Q: The target is a type II toxin-antitoxin system HigB family toxin from Bradyrhizobium sp.

Target sequence: MVVIGTDIVERFFAERAGHRGIDAARAQYRAWLAIAEASEWRTPQDVKRSHPKASILKGGRVVFNIKANDYRLIALVQYRDGVLMIRFFGDHDDYDKVDAETV

Starting nanobody, numbered sequentially: QVQLQESGGGLVQPGGSLRLSCAASGRFIYSRDMSWFRQAPGKEREFVATAKPSGSKTFYADSVQGRFTVSRDNAKNTVYLQMNSLKPEDTAVYYCAILVYRYYFAAYIYWGQGTQVTVSS

Predicted structure:
């Protein structure tokens, strides 16, 4: 997949440098990114095969868990084009403040 | 915040070339992905190409791979799309786009106004 918006997530981590668990969370995000960039997800079922705990939402949205349930990544996936746009990255409290289907 | 202005569109014959430019204004443009999308009449907007902040990491839609080249000049906050071997199917309005971090950790997509590319004999 072509992944757009990776700078958003890297900025999230840079702003939290030195916080407990941030380096581990960044490493697990980068592991997720490596899988996504190496994958050709053409349907929501391809995403579920790769990430069984991902949530498939309306409007082409997918919610991934990063570092177990600590962080949420919301992607807008354009399956035809092989593009994934990162629309949100945050902890579960941050996630509760957004509408995952329209972000 | 962020403003984007595309230029370089026009009418060209099949097999011809065009170079699009997108000038960006705003903070930290050099650290952001800069992308090209296009929209033909009656179709959904589709991905064309993206340049990562370094400019050395670039990605393309399958339909333009090997014909289009995206590049950027971070000193000018400008992204370019060199379009070679143009086909009638490349006829569209071409948009520049940047995703920017906002409050609540959500992204916003900034779009330019678009530039028309028409490939016709």
């Amino acid at each position: 997949m072509v992944v757009i918006g990776t700078d958003i997530v890297e900025r999230f981590f840079a702003e939290r440098a030195g916080h407990r668990g941030i380096d581990a969370a960044r490493a697990q995000y980068r592991a997720w990114l490596a899988i996504a960039e190496a994958s050709e997800w053409r349907t929501p079922q391809d995403v579920k095969r790769s990430h069984p705990k991902a949530s498939i939402l309306k409007g082409g949205r997918v919610v991934f868990n990063i570092k177990a349930n600590d962080y949420r990544l919301i992607a807008l996936v354009q399956y035809r084009d092989g593009v994934l746009m990162i629309r949100f990255f945050g902890d579960h409290d941050d996630y509760d403040k957004v509408d995952a289907e329209t972000v | 915040q962020v403003q984007l202005q595309e230029s370089g569109g026009g009418l060209v014959q099949p097999g011809g070339s065009l170079r699009l430019s997108c000038a960006a204004s705003g903070r930290f443009i050099y650290s952001r992905d800069m992308s090209w999308f296009r929209q033909a009449p009656g179709k959904e907007r589709e991905f064309v190409a993206t340049a990562k902040p370094s400019g050395s990491k670039t990605f393309y839609a399958d339909s333009v791979q090997g014909r289009f080249t995206v590049s950027r000049d971070n000193a000018k906050n400008t992204v370019y799309l060199q379009m070679n071997s143009l086909k009638p199917e490349d006829t569209a309005v071409y948009y520049c786009a940047i995703l920017v971090y906002r409050y609540y950790f959500a992204a916003y997509i900034y779009w330019g106004q678009g530039t028309q590319v028409t490939v016709s004999s």

A: All structures and binding effects discussed here are computed predictions, not measurements.

Q: What does F105G/A106I do in the binder's CDR3?

A: It is predicted to strengthen binding, and this mutant becomes the parent sequence. Gly105 gives up the phenylalanine's contacts with target Phe12, Arg16, Phe88 and Asp94 but keeps the backbone hydrogen bond to Phe89. Where Ala106 only grazed the target, Ile106 rests against its Val98 and Val103. Binder Asp33 also gains a hydrogen bond to the target's Thr6 backbone. Better hydrophobic contact at 106 may outweigh the lost ring, though neither substitution is tested alone.

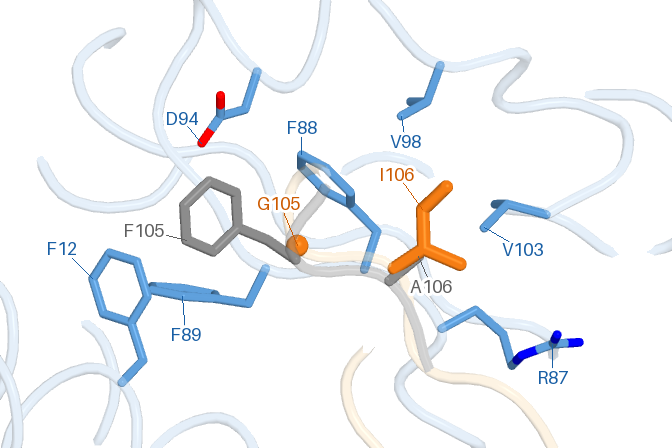
F105G/A106I near target Phe12, Phe89, Val98 and Val103, with old side chains gray, new ones orange and target residues blue. Each close-up shows one of several predicted models, with close polar atoms joined by dashes; the discussion ignores those that don't recur across predictions.

Q: How does S31R/I109D compare with that parent?

A: The modelled interaction gets weaker. In CDR1, Ser31 hydrogen-bonded to target Arg11, whereas Arg31 only brushes Asp7. In CDR3, Asp109 forms a salt bridge with target Arg87, replacing the isoleucine's packing against Met85 and Arg87. The new charge pair apparently does not repay these losses.

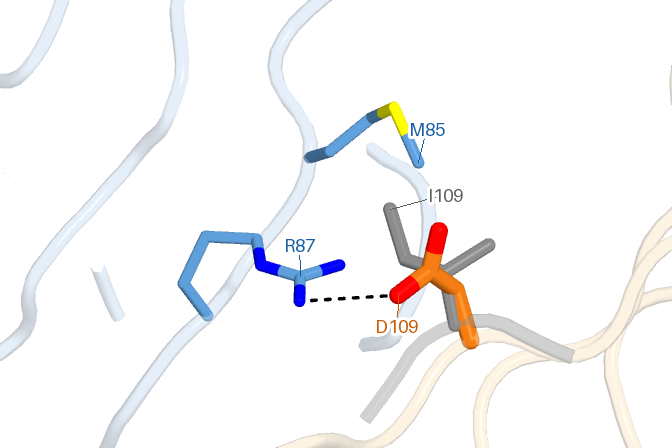
I109D beside target Met85 and Arg87.

Q: What about I106W/A107D?

A: The predicted effect is strongly negative, and the binder has no reliable placement. In the parent sequence, Ile106 touches target Val98 and Val103, while Ala107 pairs its backbone with that of target Arg87. Aspartate may be costly here because it puts a charge beside a largely hydrophobic surface, and tryptophan adds considerable bulk next door.

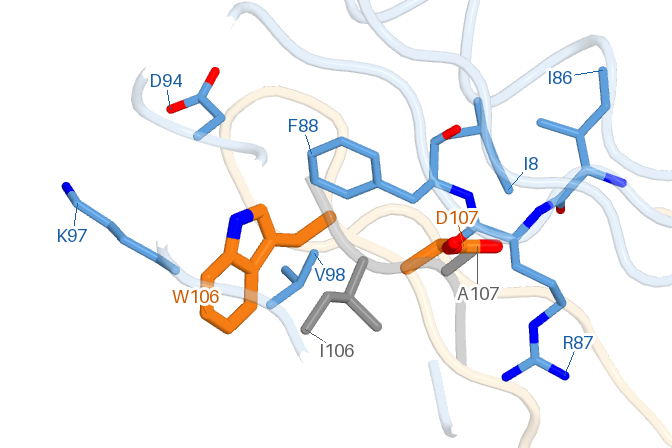
I106W/A107D with target Ile8, Arg87, Phe88 and Val98.

Q: And R32E/L99R, in CDR1 and CDR3?

A: This mutant is far less likely to bind, by the model, which finds no convincing complex. Binder Arg32 sits near the like-charged target Arg11, so glutamate looks reasonable on paper. Leu99, however, lies against target Ile4 and Ile8, where an arginine would probably be hard to bury.

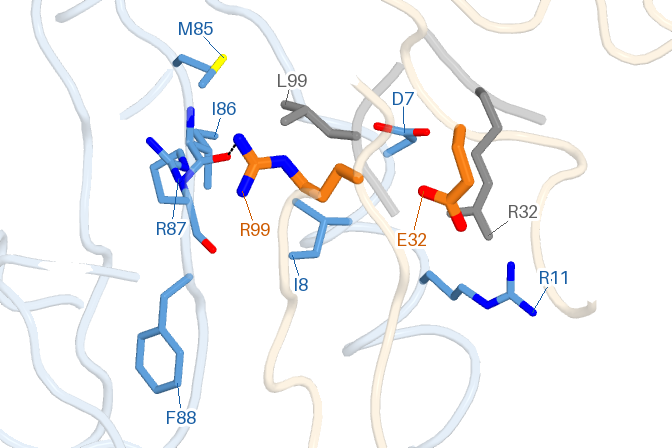
R32E/L99R with target Asp7, Ile8, Arg11 and Ile86.

Q: What happens with D33L/Y101L?

A: It is predicted to be very harmful, leaving the binding mode undefined. The binder's Asp33 hydrogen-bonds to the backbone of target Gly5 and Thr6, which a leucine side chain cannot do. Its Tyr101 covers target Ile8 and Phe12, and a shorter residue may not reach them.

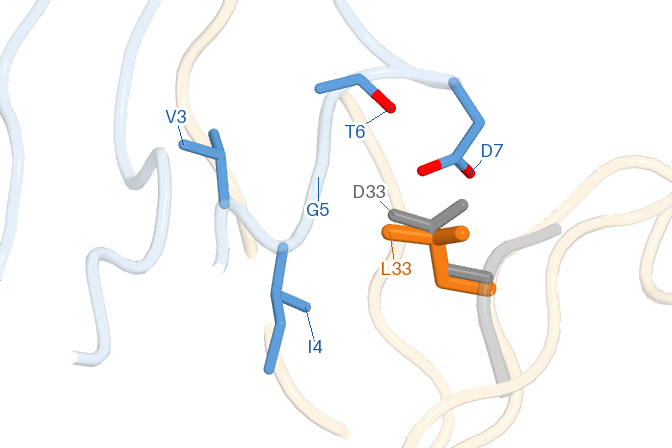
D33L laid onto the parent's pose, near target Gly5, Thr6 and Asp7.

Q: How does D33N/T50R fare?

A: Predicted binding weakens sharply, with no trustworthy pose. Asparagine would remove the like-charge pairing of binder Asp33 with target Asp7, but it accepts hydrogen bonds less strongly. Thr50, in CDR2, lightly touches target Val2 and Ile4, a nonpolar spot that may not accommodate arginine. Either substitution could be responsible.

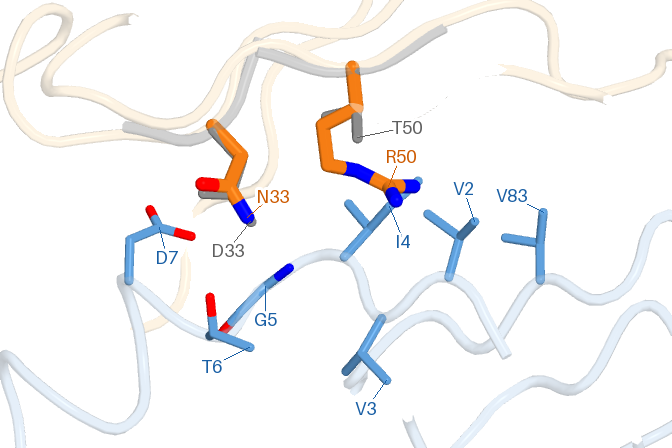
D33N/T50R laid onto the parent's pose, near target Val2, Ile4, Gly5 and Thr6.

Q: And D33E/T50G at the same positions?

A: The predicted effect is negative. Glu33 keeps the hydrogen bond to target Gly5 but loses the one to Thr6, and Gly50 makes no consistent contact. Binder Lys52 gains a salt bridge to target Asp7 while releasing the Val3 backbone, and framework Phe37 and Phe47 lose contact with target Ile4 and Val2, respectively. The longer acid or the missing threonine seems to shift the fit.

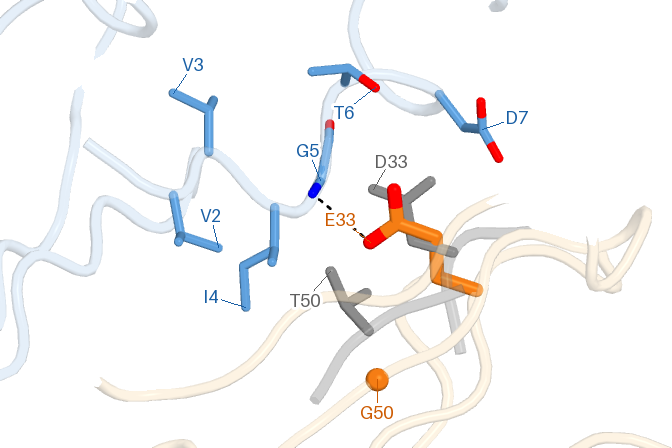
D33E/T50G with target Val2, Ile4, Gly5, Thr6 and Asp7.

Q: What does S31Q/D33R do to CDR1?

A: The model makes binding much less likely and cannot settle on a pose. Ser31's hydrogen bond to target Arg11 is put at risk. Arg33 could in principle attract target Asp7, but it cannot accept hydrogen bonds from backbone NH groups as aspartate can, which may matter more.

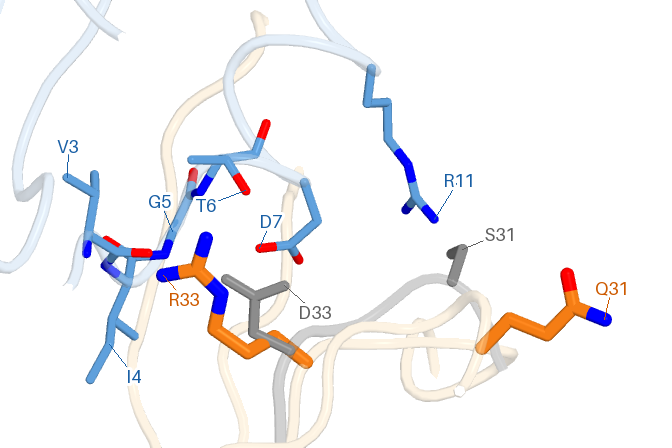
S31Q/D33R laid onto the parent's pose, near target Gly5, Thr6, Asp7 and Arg11.

Q: What is the effect of Y104F/I106W?

A: It is predicted to weaken binding. Tyr104 leaned on target Lys97, while Phe104, lacking the hydroxyl, only skims that area. Trp106 still reaches target Val98 and Val103, but binder Asp33 loses its bond to target Thr6. Since this complex holds together with tryptophan at 106, Asp107 becomes the likelier culprit in I106W/A107D.

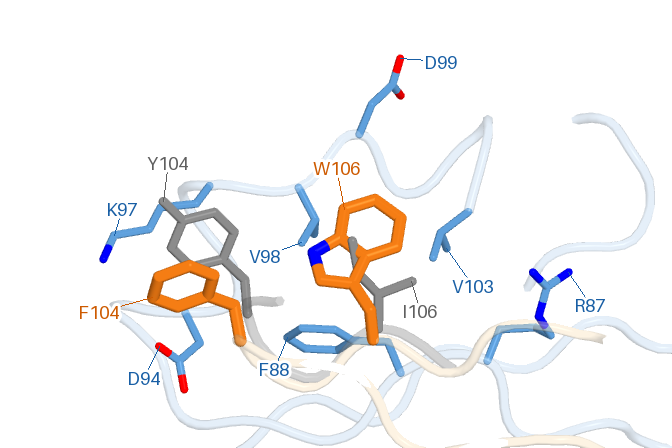
Y104F/I106W with target Lys97, Val98 and Val103.

Q: What about S54Y/A107L?

A: The modelled interaction gets stronger, and this mutant is the new parent sequence. Leu107 retains the alanine's backbone hydrogen bonds to target Arg87 and extends its packing to Ile8, Ile86 and Phe88. Position 54, in CDR2, makes no lasting contact as either serine or tyrosine. The gain therefore plausibly comes from leucine filling a hydrophobic recess, although no mutant separates the two.

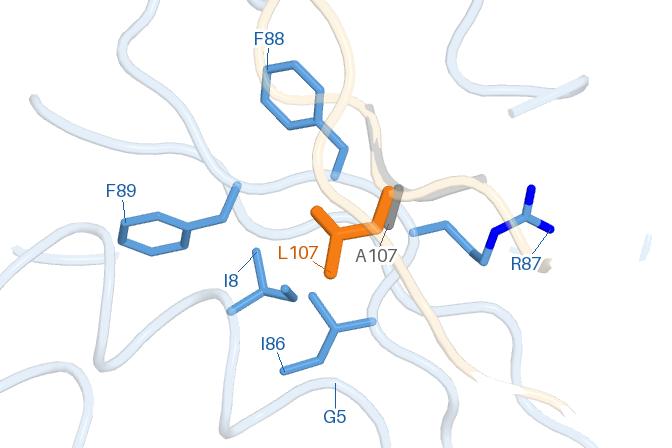
A107L among target Ile8, Ile86, Arg87 and Phe88.

Q: How does K52R/L99F compare with this parent?

A: A large loss of binding is predicted. Arg52 keeps the lysine's hydrogen bond to target Thr6 but not the one to the Val3 backbone. Phe99 still meets target Ile4 and adds Gly5, yet binder Asp33 loses its bonds to the Gly5 and Thr6 backbone, and Phe37 leaves target Ile4. The larger side chains may push this region out of register, and new contacts elsewhere do not compensate.

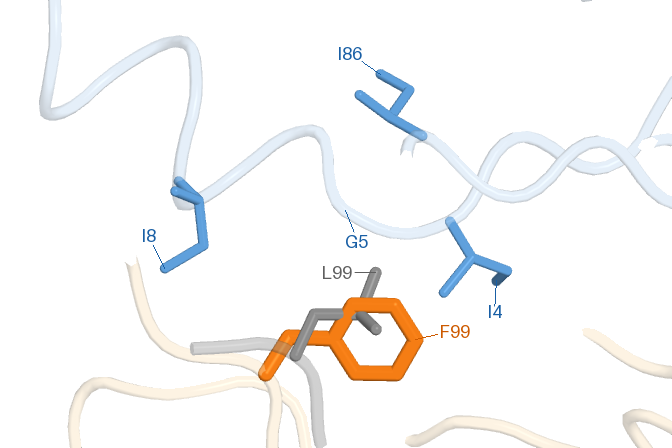
L99F near target Ile4, Gly5 and Ile8.

Q: And Y101A/I109E?

A: The pair is predicted to be severely harmful, with no dependable complex. Alanine removes the ring that binder Tyr101 sets against target Ile8. Glutamate replaces Ile109, which rests on target Met85 and Arg87. As with aspartate there, a possible salt bridge may be a poor trade for nonpolar contact.

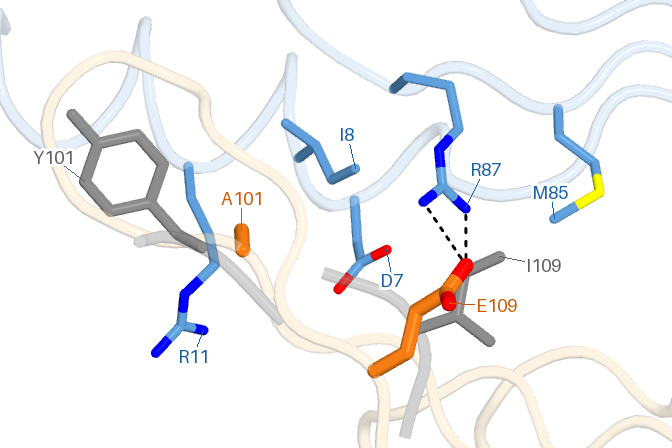
Y101A/I109E with target Ile8, Met85 and Arg87.

Q: What does I106V/I109G do?

A: The predicted effect is heavily negative, and the binder's position becomes uncertain. Valine shortens the side chain that touches target Val98, while glycine removes the one covering target Met85 and Arg87. Glycine's flexibility might also loosen the CDR3 stretch that runs along the target's strand.

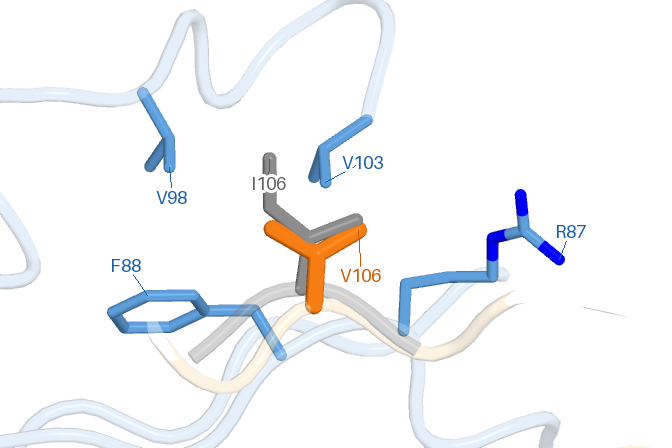
I106V near target Phe88, Val98 and Val103.

Q: How about S35R/L107I?

A: By the model, binding is far less likely, and no clear pose emerges. Binder Ser35 just reaches target Ile4, so arginine would bring bulk and charge to a nonpolar site. Isoleucine branches closer to the backbone than Leu107 and may fit differently among target Ile8, Ile86 and Phe88. Their separate effects are unknown.

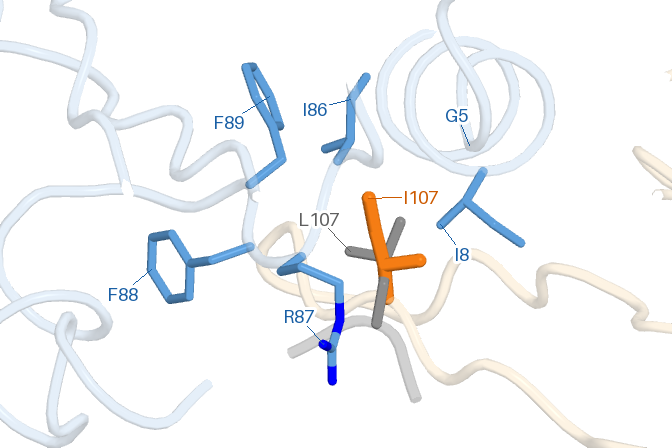
L107I laid onto the parent's pose, among target Ile8, Ile86, Arg87 and Phe88.

Q: What happens with L99G/L107Y?

A: The modelled interaction gets much weaker. Gly99 loses the leucine's contact with target Ile4. Tyr107 keeps the backbone pairing with target Arg87 and still touches Ile8 and Ile86, but it loses Phe88 and a further hydrogen bond to Arg87. Binder Asp33 also lets go of target Thr6 and Asp7. A gap at 99 and an oversized ring at 107 could both contribute.

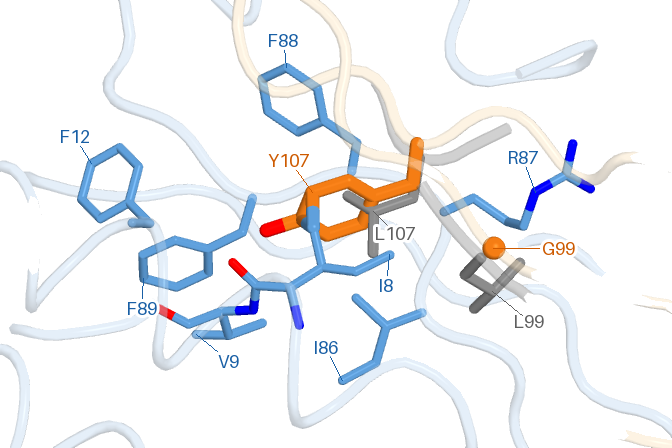
L99G/L107Y with target Ile8, Ile86, Arg87 and Phe88.

Q: And D33S/L99Q?

A: It is predicted to weaken binding greatly, with no credible arrangement of the two proteins. Serine is shorter than Asp33 and uncharged, so it may not sustain the hydrogen bonds to the target's Gly5 and Thr6 backbone. Gln99 would place a polar amide where leucine meets target Ile4.

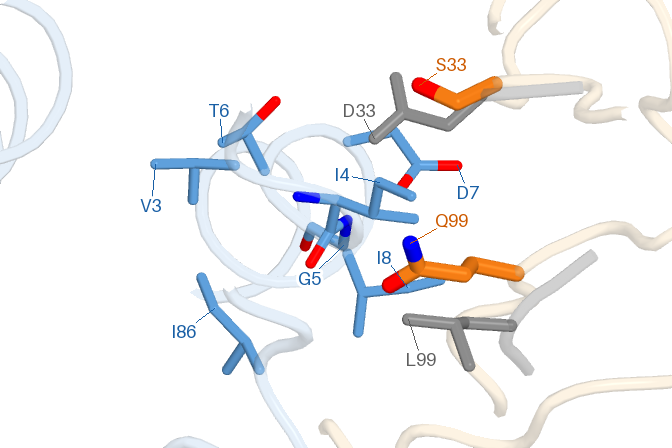
D33S/L99Q laid onto the parent's pose, near target Ile4, Gly5, Thr6 and Asp7.

Q: Which design comes out best overall?

A: The one carrying S54Y/F105G/A106I/A107L. It is predicted to bind far better than the starting nanobody, and its interface is modelled with confidence.

Final sequence: QVQLQESGGGLVQPGGSLRLSCAASGRFIYSRDMSWFRQAPGKEREFVATAKPYGSKTFYADSVQGRFTVSRDNAKNTVYLQMNSLKPEDTAVYYCAILVYRYYGILYIYWGQGTQVTVSS

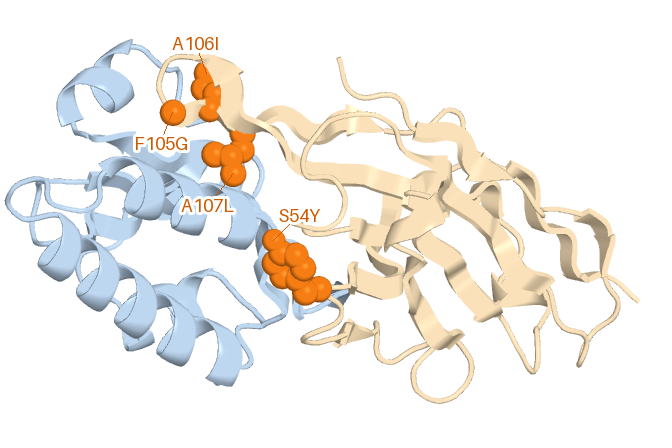
The final complex, with the target pale blue, the binder pale orange and side chains that differ from the start as orange spheres.

Q: What does this target want from a binder?

A: The predictions favor a CDR3 that pairs with the target's strand, using the backbone of binder positions 105 and 107 against target Phe89 and Arg87. Glycine suffices at 105. Around that pairing they favor medium-sized aliphatic side chains: Ile106 against target Val98, Leu107 among Ile8, Ile86 and Phe88, Ile109 over Met85 and Arg87, and Leu99 on Ile4. Binder Tyr101 and Tyr104 add contact with target Ile8 and Lys97.

Near the target's N-terminus, they favor binder Asp33 bonding to the Gly5 and Thr6 backbone, despite the nearby Asp7, and binder Lys52 bonding to Val3 and Thr6. The binder's Phe37, Phe47 and Phe59, never varied here, cover the hydrophobic patch of target Val2, Ile4, Val83 and Met85.

The predictions disfavor replacing Asp33, putting charges on the hydrophobic surfaces, trading packing for a salt bridge, and either stripping down the aliphatic residues or swapping them for large rings. Because every mutant carries two substitutions, these preferences for individual positions remain inferences.